Editing a nanobody against a bacterial acetyltransferase

The starting design was a nanobody with no dependable predicted placement on its target, a bacterial ribosomal-protein-alanine acetyltransferase. All structures and outcomes here were computed, with each effect judged from a modelled interface rather than an experiment.

Target sequence: MMELDAKLLSGELTEPSADMEIFIAEDAESVPLGFLHIRLGSDHYNSERHAHISDIVVAPEGEGQGIARLLIERGEEWARSQGFRWVTLNVFSQNVHARAVYKRLGFGEDIIKCFKELN

Starting nanobody: QVQLVESGGGSVQAGGSLRLSCAASGSDITILVAGWYRQAPGKQRELVAAITLSGGTKYADFVKGRFTISRDNAKNTVYLQMNSLKPEDTAVYYCKALIRNYDGPRPIAFYWGQGTQVTVSS

Structure prediction before any mutation:
Amino acid sequence: MMELDAKLLSGELTEPSADMEIFIAEDAESVPLGFLHIRLGSDHYNSERHAHISDIVVAPEGEGQGIARLLIERGEEWARSQGFRWVTLNVFSQNVHARAVYKRLGFGEDIIKCFKELN
Amino acid sequence: QVQLVESGGGSVQAGGSLRLSCAASGSDITILVAGWYRQAPGKQRELVAAITLSGGTKYADFVKGRFTISRDNAKNTVYLQMNSLKPEDTAVYYCKALIRNYDGPRPIAFYWGQGTQVTVSS
Repeated sequence: MMELDAKLLSGELTEPSADMEIFIAEDAESVPLGFLHIRLGSDHYNSERHAHISDIVVAPEGEGQGIARLLIERGEEWARSQGFRWVTLNVFSQNVHARAVYKRLGFGEDIIKCFKELN
Repeated sequence: QVQLVESGGGSVQAGGSLRLSCAASGSDITILVAGWYRQAPGKQRELVAAITLSGGTKYADFVKGRFTISRDNAKNTVYLQMNSLKPEDTAVYYCKALIRNYDGPRPIAFYWGQGTQVTVSS
């Protein structure tokens, strides 16, 4: 059975609650399988402050084992504990796999960044 | 094989500055999360500062704005700039990093450095 271990990097930090958290997913033998960094968003979403996932990384060995889901669920718990109603992330449009995962996890796509190369 | 090598320690008078470096050796690696820890004689090892892949940072309360953690991804190196040093900062400083290794049998693993001594005299 896979367990998510919601440790800060040290596990021993006594710092008061910060505007960010780092979660590391580990298997039963404490082998790291991925991590998530979640923080206070730098601006407002829908006239509210929000949480933002800045990093999410899953080891190849953790793919297909629900590690991303576990990490995001822990980040959502943190976001709720801080009083946030919204959590956001960015994903490249061509990353169809990640977008499908996020859609299954309940994320909606809101804003499309368009770009044009100038000569 | 991945290794973390600290450098930059030494002796300094109170109020002085030191810059610690932690270089990760190995081909095709990425530092995902890194931290500096310290351990004074007879005390437990404690986190000083941490930095993430995206550049987010976290500091222990005792740092009080005196230290700055940073990273140079091109060199796979993490730094700790320590200013306004106090005798209480005397300790062995260790680097710990979660590293992705694209060429090794352990795609993601924690590594520790061997430590570098910092001594602050009054």

Numbering runs sequentially along each chain. Edits were always made to the nanobody, and each mutant was compared with the parent, the best design up to that point.

The first mutant, I108M+A109W, changed neighbouring CDR3 residues that had no reliable contacts yet. It ranked far better and became the parent. M108 lay against the target's P32, L33, G34 and A59, and W109 against its V31 and P32. A flexible methionine and a broad indole ring plausibly suited this nonpolar patch, though their contributions were not separated here.

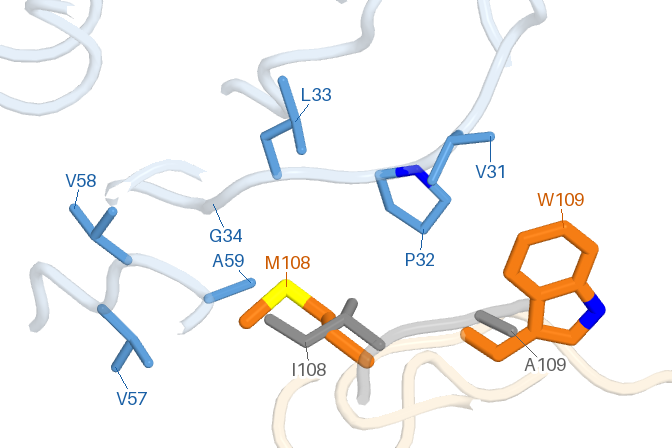
I108M+A109W beside target V31 to G34 and V57 to A59, with old side chains gray, new ones orange and target residues blue. Here and below, any dashes link polar atoms that lie close in one sampled model; some don't hold up in repeat predictions, and the text doesn't count them.

W109G removed the ring resting on target V31 and P32. The modelled interface deteriorated. Glycine only grazed P32, and the nanobody's R100 lost its hydrogen bond to the backbone of target V58. The ring's coverage of the patch therefore seemed useful.

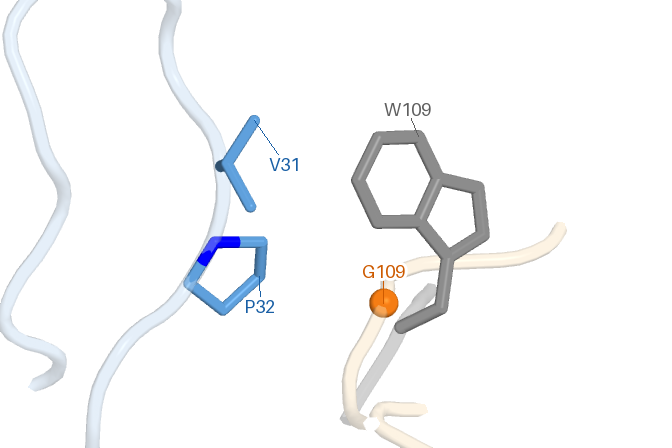
W109G beside target V31 and P32.

In CDR1, L32M replaced a leucine that leaned on target F35. The predicted loss was large. Methionine kept F35 and reached target V57, while the nanobody's Y37 met target E12, but M108 slipped off target L33. These contacts did not readily explain so large a drop.

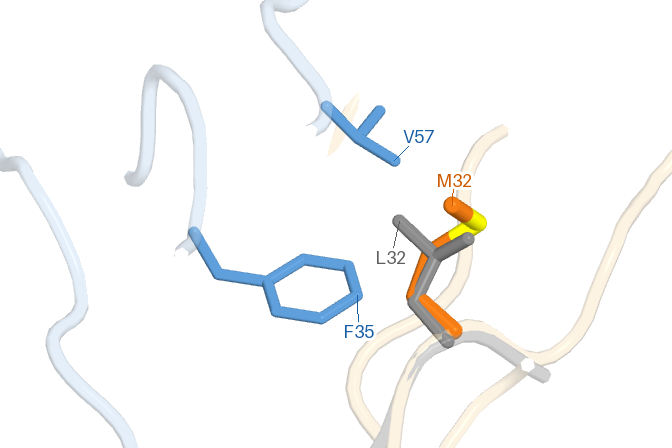
L32M with target F35 and V57.

L53F enlarged a CDR2 residue that lightly brushed target F35, D55 and V57. This mutant scored far below the parent and could not be placed reliably. Light contact need not mean spare room, and the rigid ring may not have fitted.

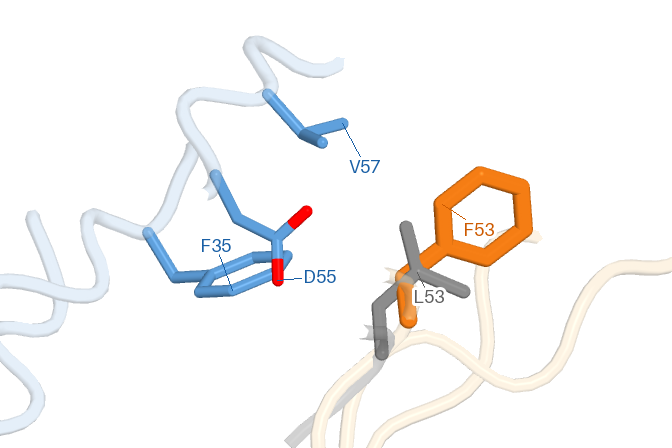
L53F near target F35, D55 and V57.

P107G altered the CDR3 proline lying against P60 and E61, in a target helix. The mutant was predicted to bind much more weakly, and its position became uncertain. Glycine offers no side chain to the helix and may also have loosened the loop.

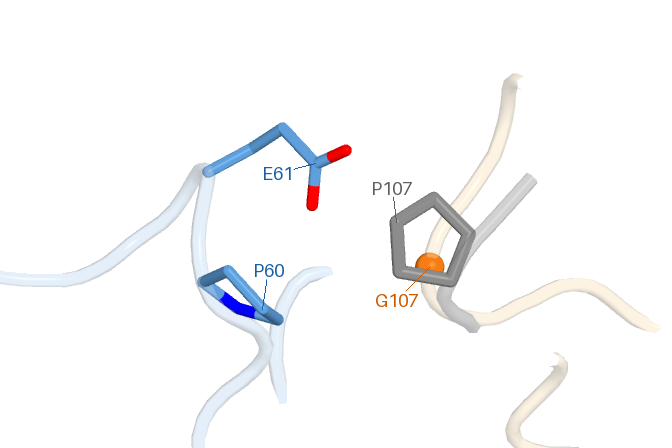
P107G laid onto the parent's pose, beside target P60 and E61.

G56H+F110L changed a CDR2 glycine at the fringe of target M20 and H37, along with a CDR3 phenylalanine packed against target L9, I24 and P32. It ranked far worse, with no settled pose. Crowding by histidine or reduced nonpolar coverage by leucine could each have been responsible.

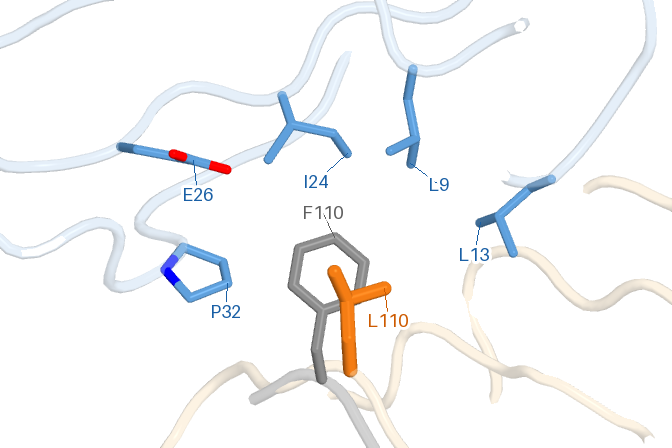
F110L among target L9, L13, I24, E26 and P32.

M108I+W109G changed the residues covering target V31 to G34 and A59. The modelled interface deteriorated sharply, and no trustworthy placement remained. Since W109G alone had cost less, methionine appeared to matter in its own right. Isoleucine, shorter and branched near the backbone, may have been unable to lie along the target in the same way.

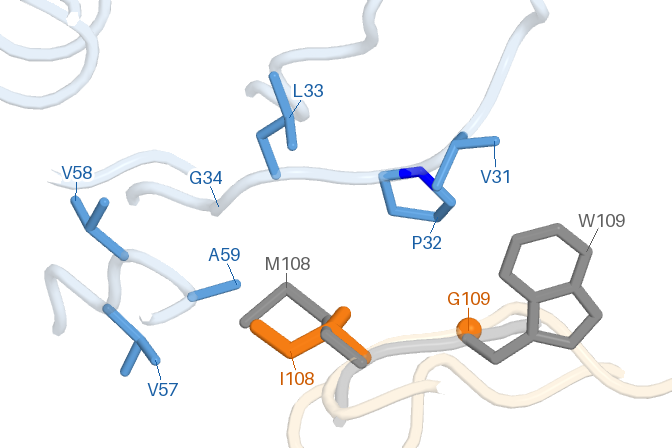
M108I+W109G near target V31 to G34 and V57 to A59.

L32V shortened the leucine touching target F35. It scored far below the parent, without a reliable pose. With methionine also disfavored, the position seemed to need leucine's particular reach and shape, beyond simple hydrophobicity.

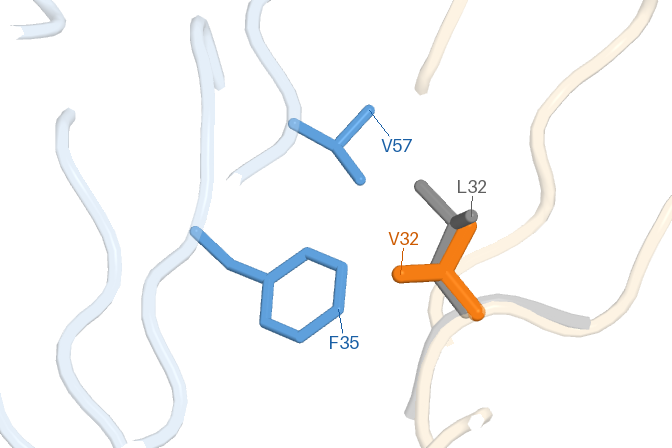
L32V laid onto the parent's pose, with target F35 and V57.

Next door, V33L lengthened a valine nestled against target L9, I22 and F35. The result was a large predicted loss and an uncertain placement. Valine may already have filled the space, leaving no room for another carbon.

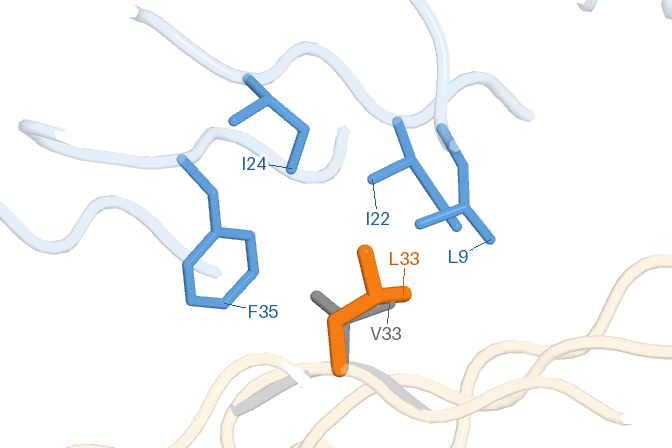
V33L laid onto the parent's pose, among target L9, I22, I24 and F35.

P107S put a small polar residue in place of the proline against target P60 and E61. The mutant was predicted to bind more tightly and became the parent. Serine hydrogen-bonded to E61, although the nanobody's R100 again lost its bond to the target V58 backbone. A hydroxyl suits a glutamate partner, which could explain why serine helped where glycine had not.

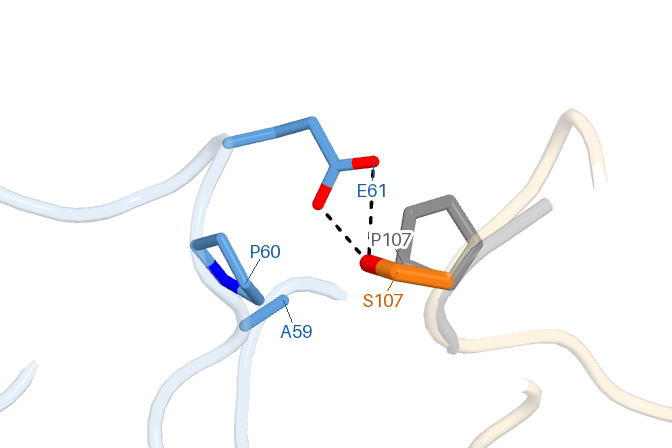
P107S beside target A59, P60 and E61.

T52S+L98Q touched two loops. In CDR2, T52 had packed against target I22 and H37 and hydrogen-bonded to H37 and D55, while in CDR3, L98 had rested on target P32 and F35. The pair ranked far worse and had no dependable pose. Serine lacks threonine's methyl group, and glutamine brings a polar amide to a greasy surface, so either could have hurt.

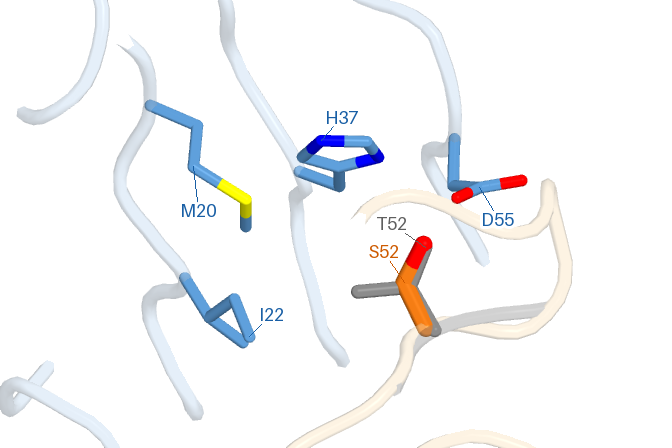
T52S laid onto the parent's pose, near target M20, I22, H37 and D55.

G56A+F110W enlarged both the glycine skirting target M20 and H37 and the phenylalanine, which in this parent lay on target I24 and P32. The mutant scored far below the parent. Alanine only brushed H37, tryptophan contacted target L9 and I24 but left P32, and the nanobody's T52 lost its hydrogen bond to H37. Added bulk at either site may have shifted the fit.

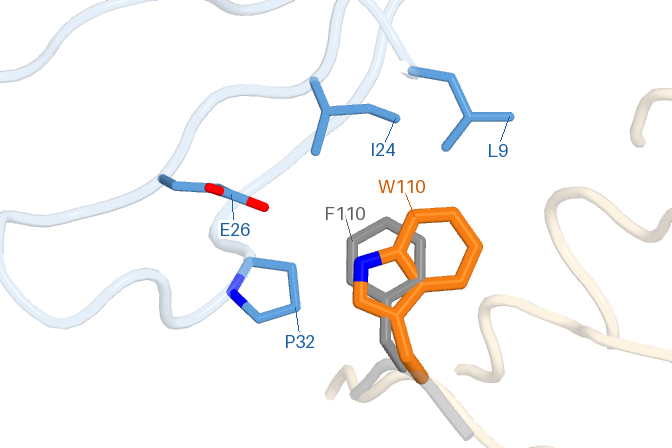
F110W among target L9, I24, E26 and P32.

S107G+W109H replaced the serine bonded to target E61 and the tryptophan covering target V31 and P32. Much weaker binding was predicted. Glycine still bonded to E61 through its backbone, but histidine hardly reached P32. New contacts from the nanobody's L32 to target V57, and from its R106 to target V31, evidently did not compensate. The drop was consistent with earlier losses on removing a side chain at either position.

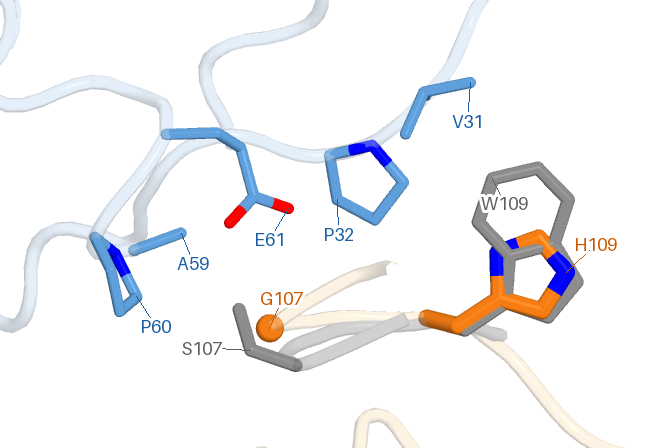
S107G+W109H near target V31, P32 and A59 to E61.

K58S+F110D removed a CDR2 lysine that touched target L13 and formed a salt bridge with target E21, together with the ring on target I24 and P32. The modelled interface deteriorated. Serine made only glancing contact with target L13, S17 and M20, and aspartate sat close to the like-charged target E26. Both the missing salt bridge and charge repulsion were plausible causes. This drastic change at 110 accompanied a smaller loss than the milder ones had, hinting that the G56 edits contributed to those earlier drops.

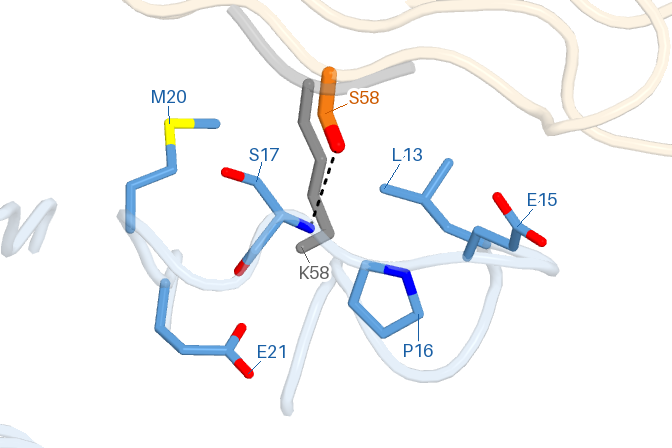
K58S near target L13, E15, P16, S17, M20 and E21.

A50I+R100I changed a CDR2 alanine that just reached target L9 and a CDR3 arginine that just reached target V57. This brought a predicted gain, and both edits were kept. I50 packed against target L8 and M20, while I100 only skimmed target V57, A59 and P60. Elsewhere, the nanobody's L32, L53 and Y102 settled against target V57, D55 and P60 respectively, though T52 lost its hydrogen bond to D55. Filling nonpolar space at 50 was a plausible reason, but neither edit was tested alone.

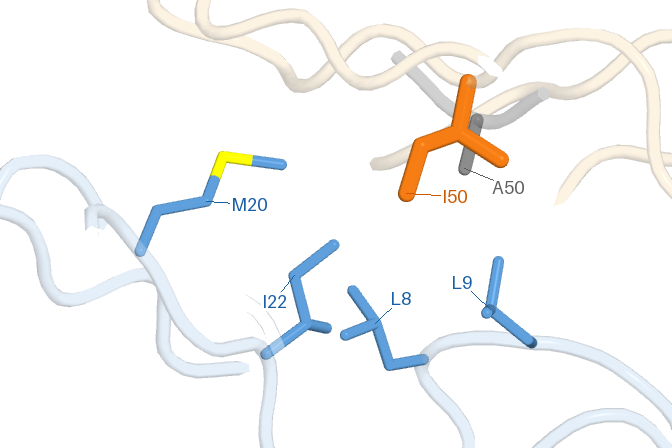
A50I among target L8, L9, M20 and I22.

The best design overall carried A50I+R100I+P107S+I108M+A109W. It ranked far better than the start, with moderate confidence in its modelled interface.

Final nanobody: QVQLVESGGGSVQAGGSLRLSCAASGSDITILVAGWYRQAPGKQRELVAIITLSGGTKYADFVKGRFTISRDNAKNTVYLQMNSLKPEDTAVYYCKALIINYDGPRSMWFYWGQGTQVTVSS

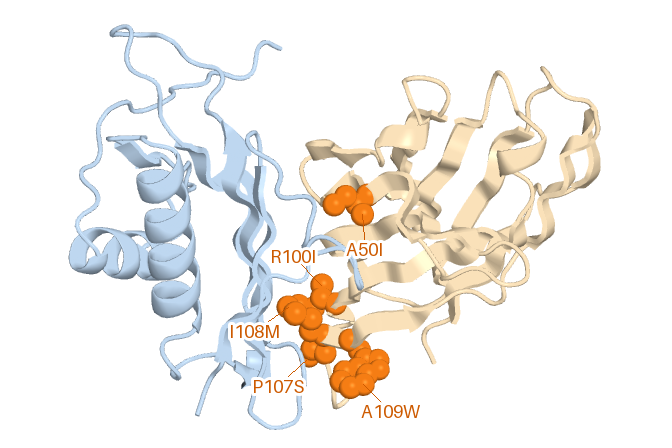
The final complex, with the target pale blue, the nanobody pale orange and side chains that differ from the start as orange spheres.

Overall, the predictions favored closely fitted nonpolar side chains over the target's strands and adjoining loops. In CDR3, that meant flexible M108 along target P32 to G34 and A59, and a large aromatic W109 over V31 and P32. Target F35 was best met by the nanobody's L32 and V33. Less directly supported were L98 on that same surface, F110 on target I24, I50 on target L8 and M20, and I100 at the fringe.

Around this core, the predictions favored a small hydrogen-bonding residue at 107 for target E61. The best model also had T52 bonded to target H37, S54 to H37 and D55, and K58 to the E15 backbone, although none was tested singly. The changes to avoid were resizing L32, enlarging V33 or L53, and putting glycine at 107 or 109. On evidence from paired edits only, the predictions also disfavored a side chain at 56, a polar residue at 98, and a negative charge near target E26.